A tryptophan flanked by helices and loops marks the site studied here, on a helix-turn-helix domain-containing protein from Corynebacterium. The binder was an antibody Fv. All structures and binding effects described were computed, and none was measured.

Target sequence: PGVGMNKSPIYQWPAGRLLQAAREQKGLSMRAAAKIAGISESRWRQIECGWKKTNGELIETRPTPLNLVKCAKAVGAAPDELLVAAGMKNAVTTSATRDDLHAIVDTLTPAEVTAVLGFIAGIQTEQATHLI

Starting design: VH: EVQLQQSGPELVQPGASVKISCKTSGYNFTFFAMHWVKQSHGKSLEWIGGIPIRFDKTSYKQSFKDKATLTVDKSSSTAYMELNSLTSEDSAVYYCATYVYLYWGQGTLVTVSA VL: DILLTQSPAILSVSPGERVSFSCRASQSISEDLHWFQQRINGSPRLLIEYAKDSASGIPSRFSGSGSGTDFTLTINSVESEDIADYYCQQVYTAVYTFGSGTKLEIK

This is the structural model for those sequences.
Amino acid sequence: PGVGMNKSPIYQWPAGRLLQAAREQKGLSMRAAAKIAGISESRWRQIECGWKKTNGELIETRPTPLNLVKCAKAVGAAPDELLVAAGMKNAVTTSATRDDLHAIVDTLTPAEVTAVLGFIAGIQTEQATHLI
Amino acid sequence: EVQLQQSGPELVQPGASVKISCKTSGYNFTFFAMHWVKQSHGKSLEWIGGIPIRFDKTSYKQSFKDKATLTVDKSSSTAYMELNSLTSEDSAVYYCATYVYLYWGQGTLVTVSA
Amino acid sequence: DILLTQSPAILSVSPGERVSFSCRASQSISEDLHWFQQRINGSPRLLIEYAKDSASGIPSRFSGSGSGTDFTLTINSVESEDIADYYCQQVYTAVYTFGSGTKLEIK
Repeated sequence: PGVGMNKSPIYQWPAGRLLQAAREQKGLSMRAAAKIAGISESRWRQIECGWKKTNGELIETRPTPLNLVKCAKAVGAAPDELLVAAGMKNAVTTSATRDDLHAIVDTLTPAEVTAVLGFIAGIQTEQATHLI
Repeated sequence: EVQLQQSGPELVQPGASVKISCKTSGYNFTFFAMHWVKQSHGKSLEWIGGIPIRFDKTSYKQSFKDKATLTVDKSSSTAYMELNSLTSEDSAVYYCATYVYLYWGQGTLVTVSA
Repeated sequence: DILLTQSPAILSVSPGERVSFSCRASQSISEDLHWFQQRINGSPRLLIEYAKDSASGIPSRFSGSGSGTDFTLTINSVESEDIADYYCQQVYTAVYTFGSGTKLEIK
């Protein structure tokens, strides 16, 4: 039963994993982080985990955006990164058109062009490897 | 910005069914469960059930298990609640809510006329 | 199901007064209780989540406290815009329930 439940989407909570990593990197216990955020340790655990189990049933315990930001600040994590991971804020969209990209490229210095070309080459290599 | 837009009012006959929609925008539809709440005129809020979008286990209050059916259409980011075998006791405003109840729809009035 | 009993049914106060709303659960629900405001003809609005945590955009005059079975919502200086019904909700078990509500009237 635990294996099937561990693969359930309820356990897939990327914002909680980022929050946990930031807390551990700062050397904080859940109790200490919760105190900084102004919430109980129990609530911090719920937010970091993303679920609880009550009477044998799994219940989502994810935070509101405000509380996620409070938790991010408590552990020195970037609030916007957590909000994106939580599905509360869109990542930078790819709505920029090809025309926009051409306009930006025309303004770049030669050094910037070189850096951008390197970045693009890396993306194309990764995409080709993934498709294989 | 997050928006939950519900379908318009329904005037229906006893014994009929109605399907209420709740179209969402401004957030990742699959990251939060959708909940449905009933409010009869002059009465308290009553939780009907919740449907986690990424996860197939719908929960219902026992009294609604044979009354309400919750579904979703991920492609349109829309949640639905169907109420069957309507009686006058089902006349109420019905709300959808998501994002741990931070965002609510505007409500859908269902009137079951004799 | 967990029963939430709200008292009193009606609170009538003057502007600027401090007011408290009570919610009692039929069993311990830890801190897993939310408070909502509902103005006439409006949708419910989340005020306080998990007993004491203010929701986004909620005025500082609103605060929540309690754990276990006894919970309180407080408005430290009531304003005319606070005329509304107030509900508690438990999210401790998978079958959520709401309290019966308390109506706030301003004299």

Numbering runs sequentially along each chain; binder residues carry VH or VL, and unprefixed residues belong to the target. Initially, the VH loops lay against Arg62, Pro65 and Ala86 to Met88, while VL met Ser40, Arg43, Thr64, Asn67 and the strands bearing Lys52 and Ile59. Each candidate was compared with the baseline, the best design up to that point.

With VL D32Y and VL T93A in place, predicted binding was far worse. VL Asp32, in CDR-L1, had formed a salt bridge with Lys52, while VL Thr93, in CDR-L3, grazed Thr54, Asn55 and Ile59. Tyrosine cannot supply that charge, but no reliable pose emerged, and neither swap could be blamed alone.

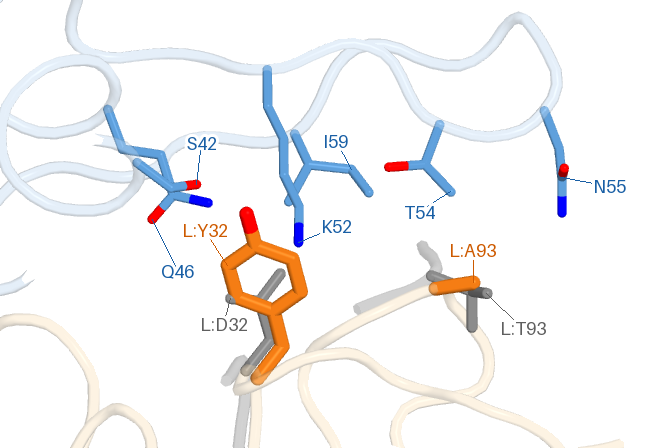
VL D32Y and VL T93A overlaid on the earlier pose near Gln46, Lys52 and Thr54, with old side chains gray, new ones orange and target residues blue. Only one of the repeated predictions is pictured each time, with dashes for its possible hydrogen bonds; a bond that most other predictions lack is treated as absent in the text.

Once VL E31Q and VL S56N were introduced, the binder was expected to hold the target far more loosely. VL Glu31, in CDR-L1, had hydrogen-bonded to Ser40, and VL Ser56, in CDR-L2, had brushed Leu66. Neutral glutamine may be a weaker partner for the serine hydroxyl, although the paired swaps and uncertain placement left this unresolved.

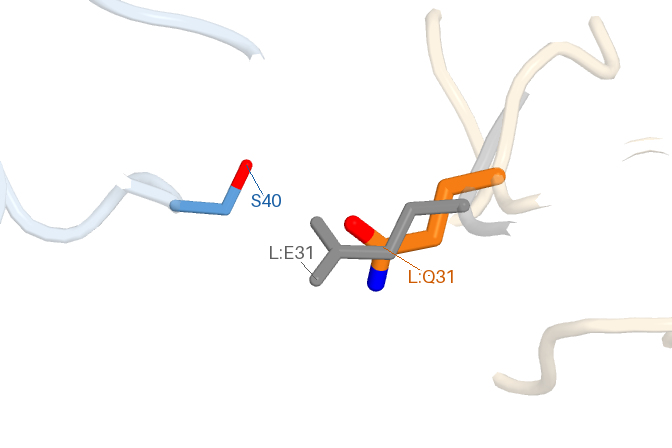
VL E31Q beside Ser40.

Introducing VL T93V sharply lowered predicted affinity, and the complex could not be modelled with confidence. Valine keeps the shape of threonine but lacks its hydroxyl, which may have supported the loop. The faint original contacts did not explain so large a loss.

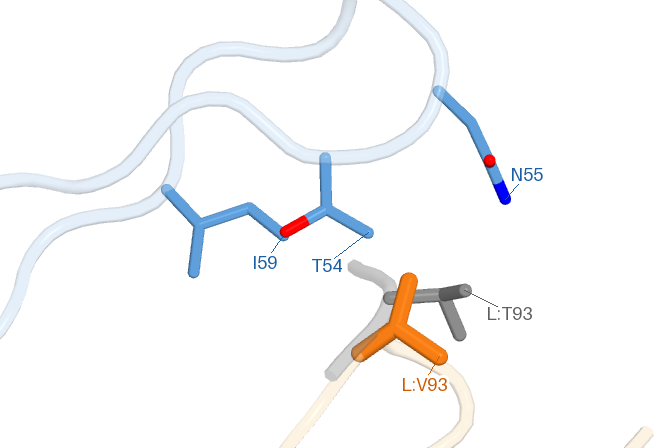
VL T93V near Thr54, Asn55 and Ile59.

The VH V100A candidate was predicted to engage the target more strongly than the baseline. In CDR-H3, valine had rested against Arg62, which alanine only skimmed. Elsewhere, VH Leu102 gained packing against Thr64, VL Asp32 a hydrogen bond to Gln46, and framework VL Glu49 one to the Thr64 backbone. The smaller side chain may have let its neighbours settle closer. This became the baseline.

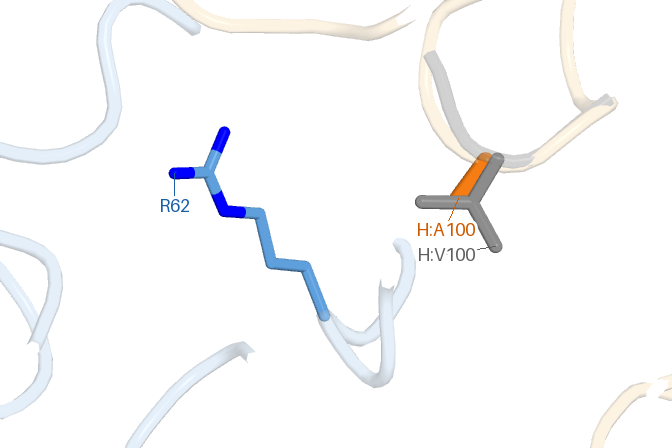
VH V100A beside Arg62, with the old binder laid onto the new pose.

After VL E31S, modelled binding moved steeply downward. Serine lost the hydrogen bond to Ser40 and found no lasting partner. The pose shifted, separating VH Leu102 from Thr64, VL Asp32 from Gln46, and the VL Ser54 backbone from Asn67. Together with the glutamine result, this suggested that both the reach and the charge of glutamate mattered.

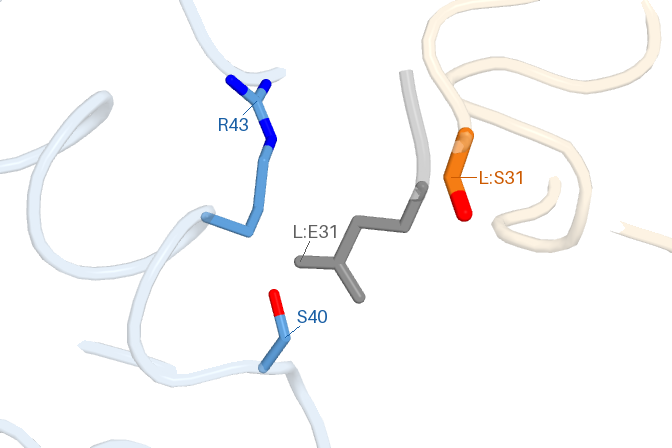
VL E31S near Ser40 and Arg43.

Under VH P52A and VH L102I, predicted affinity fell heavily. VH Pro52, in CDR-H2, had made no persistent contact, whereas VH Leu102, in CDR-H3, had lain against Thr64 and Pro65. Altered branching or a more flexible loop might have been responsible, but there was no dependable pose from which to judge.

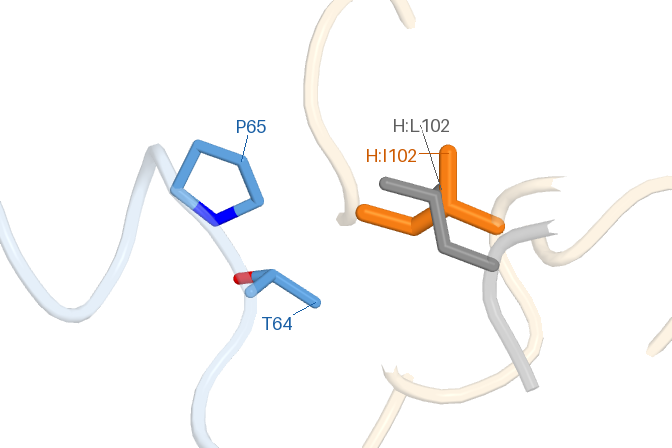
VH L102I beside Thr64 and Pro65.

With VH L102A and VL K52T, the binder was modelled as binding worse. Alanine gave up Pro65 and barely reached Thr64, while threonine, in CDR-L2, lost the lysine's glancing contact with Ser40. Reduced nonpolar packing seemed the likelier cause, although it was not isolated.

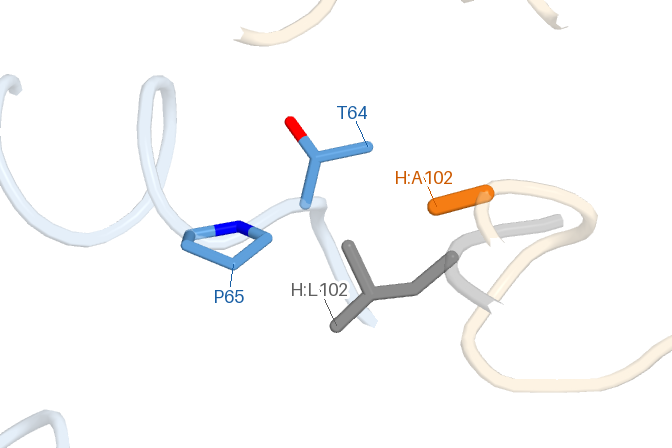
VH L102A beside Thr64 and Pro65.

Once VL Y50F was made, predicted binding loosened. The CDR-L2 ring still lay against Arg43, yet the contacts of VH Leu102 with Thr64, VL Asp32 with Gln46 and VL Ser54 with Asn67 disappeared. The hydroxyl may have helped seat the binder on this polar surface, though no direct hydrogen bond accounted for it.

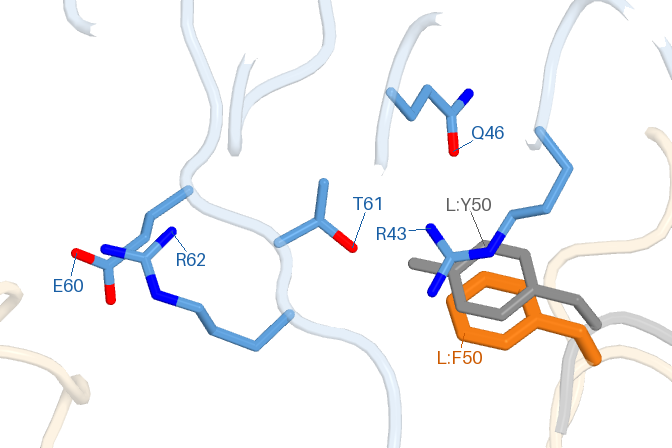
VL Y50F among Arg43, Gln46 and Glu60 to Arg62.

Introducing VH F32K greatly reduced predicted affinity and left the binder's placement uncertain. The CDR-H1 phenylalanine had packed against Arg62 and Met88. Lysine removed a flat nonpolar surface and would bring positive charge near the arginine, either of which could be costly.

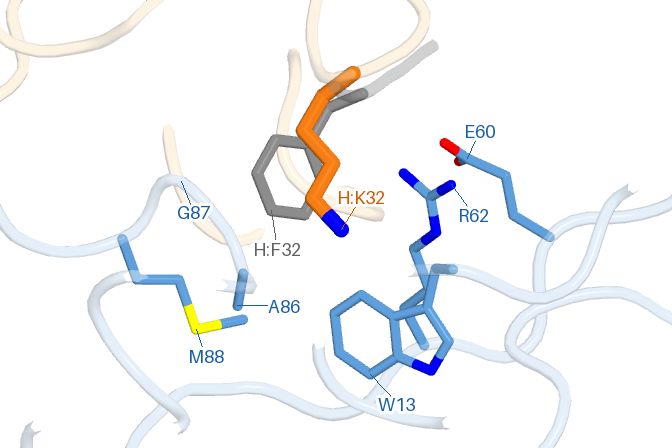
VH F32K overlaid on the earlier pose, near Arg62 and Ala86 to Met88.

The candidate carrying VH Y99Q and VL S56D engaged the target more strongly in the prediction. In CDR-H3, VH Tyr99 had packed against Pro65 and Met88 and hydrogen-bonded to the Met88 backbone; glutamine only grazed both residues. VL Asp56 retained the hydrogen bond that serine by then made to the Leu66 backbone, added one to Thr64, and nestled against Pro65 and Leu66. A carboxylate accepting these bonds plausibly outweighed the lost ring, but neither swap was tested alone. Both entered the baseline.

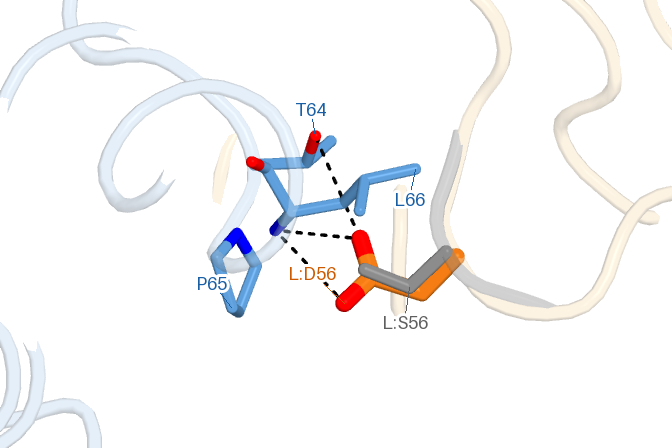
VL S56D beside Thr64, Pro65 and Leu66, with the old binder laid onto the new pose.

After VL K52L, modelled binding moved neither up nor down appreciably. Neither lysine nor leucine held a sustained contact, consistent with a peripheral position and with the earlier suspicion of VH L102A. The baseline was retained.

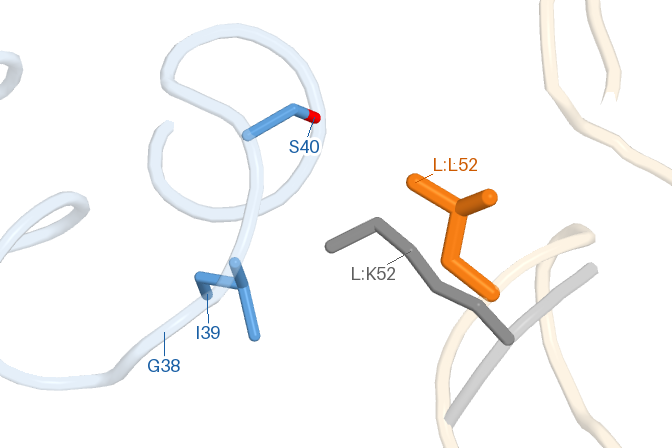
VL K52L near Gly38, Ile39 and Ser40.

Under VH P52L, predicted affinity went up. Leucine packed against Trp51, where proline had made no stable contact. VH Phe32 also gained Gly87, although the VL Val91 backbone lost its hydrogen bond to Lys52. Covering the indole with a longer nonpolar side chain probably helped, something the earlier alanine was poorly suited to do. The swap was carried forward.

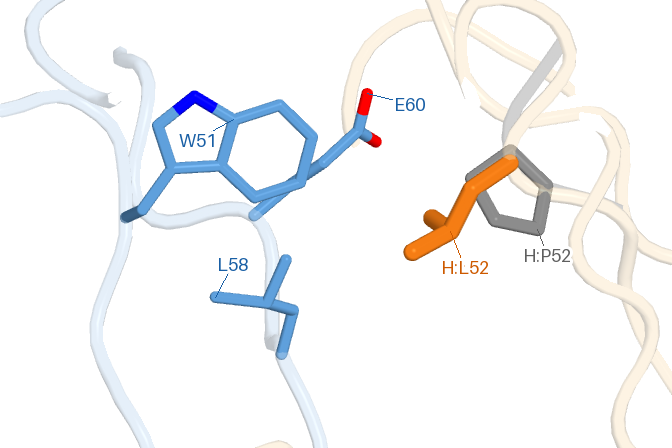
VH P52L near Trp51, Leu58 and Glu60.

With VL D32F and VL S54R in place, computed binding was much poorer, and no credible pose was found. VL Asp32 had engaged both Gln46 and Lys52, and VL Ser54, in CDR-L2, had bonded through its backbone to Asn67. Phenylalanine can replace neither interaction of the carboxylate, echoing the tyrosine candidate, although the bulky arginine may also have interfered.

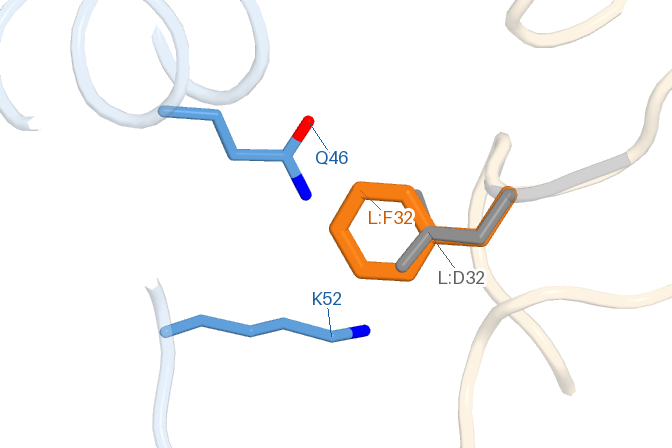
VL D32F overlaid on the earlier pose, beside Gln46 and Lys52.

Once VH G26A was introduced, the binder was expected to bind about as before. The CDR-H1 glycine's marginal contact with Met88 vanished, as did the packing of VH Phe32 against Gly87. VH Asn28 exchanged its backbone hydrogen bond to Gly87 for one made by its side chain. These rearrangements apparently balanced, and the baseline stood.

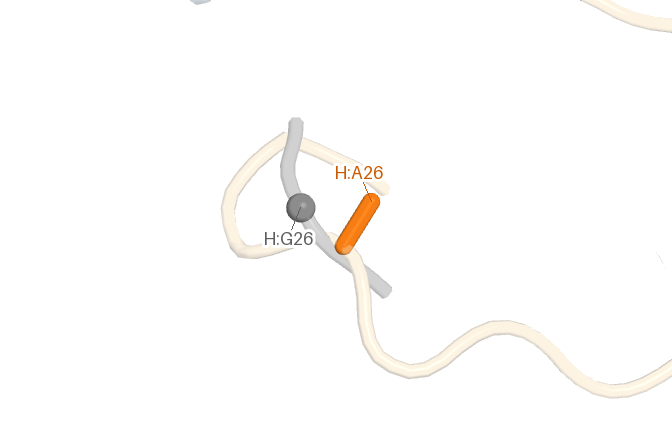
VH G26A, with no target residue close enough to be drawn.

Introducing VH N28A left predicted affinity essentially unchanged. Alanine preserved both the packing and the backbone-to-backbone hydrogen bond with Gly87, suggesting that this CDR-H1 position worked mainly through its main chain. VH Phe55 gained contact with Tyr11 without evident benefit, and the swap was not kept.

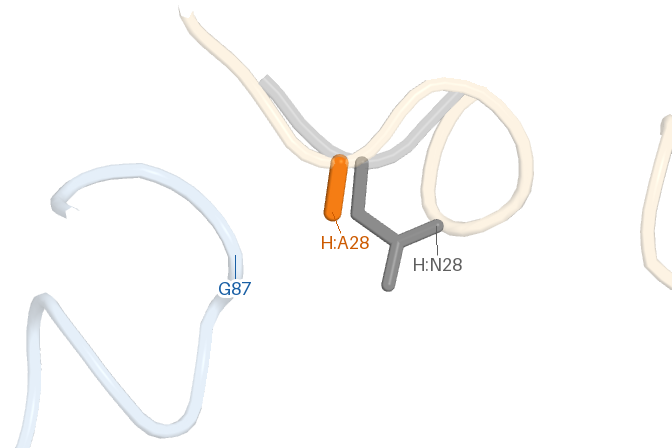
VH N28A beside Gly87.

The best design overall combined VH P52L, VH Y99Q, VH V100A and VL S56D. It was predicted to bind far better than the starting design, with a confidently modelled interface.

Final design: VH: EVQLQQSGPELVQPGASVKISCKTSGYNFTFFAMHWVKQSHGKSLEWIGGILIRFDKTSYKQSFKDKATLTVDKSSSTAYMELNSLTSEDSAVYYCATQAYLYWGQGTLVTVSA VL: DILLTQSPAILSVSPGERVSFSCRASQSISEDLHWFQQRINGSPRLLIEYAKDSADGIPSRFSGSGSGTDFTLTINSVESEDIADYYCQQVYTAVYTFGSGTKLEIK

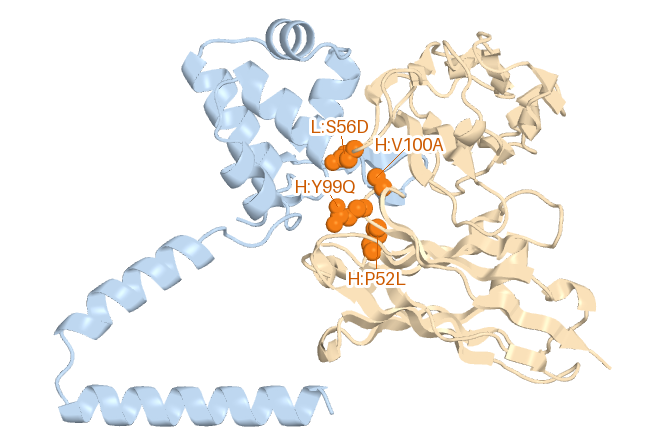
The final complex, with the target pale blue, the binder pale orange and side chains that differ from the start as orange spheres.

On VL, the predictions favored acidic side chains facing the target's polar groups: VL Glu31 at Ser40, VL Asp32 at Gln46 and Lys52, and VL Asp56 at Thr64 and the Leu66 backbone, the latter two supported only by paired swaps. VL Glu49 also bonded to Thr64 and Asn67 but was never varied. On VH, they favored nonpolar packing, with VH Leu52 on Trp51, VH Phe32 on Gly87 and Met88, and probably VH Leu102 on Thr64 and Pro65, together with a small residue at VH 100 beside Arg62. VH 26, VH 28 and VL 52 tolerated modest change. The predictions argued against shortening or neutralizing VL Glu31, placing aromatics at VL 32 or lysine at VH 32, and removing the hydroxyl of VL Tyr50 or VL Thr93.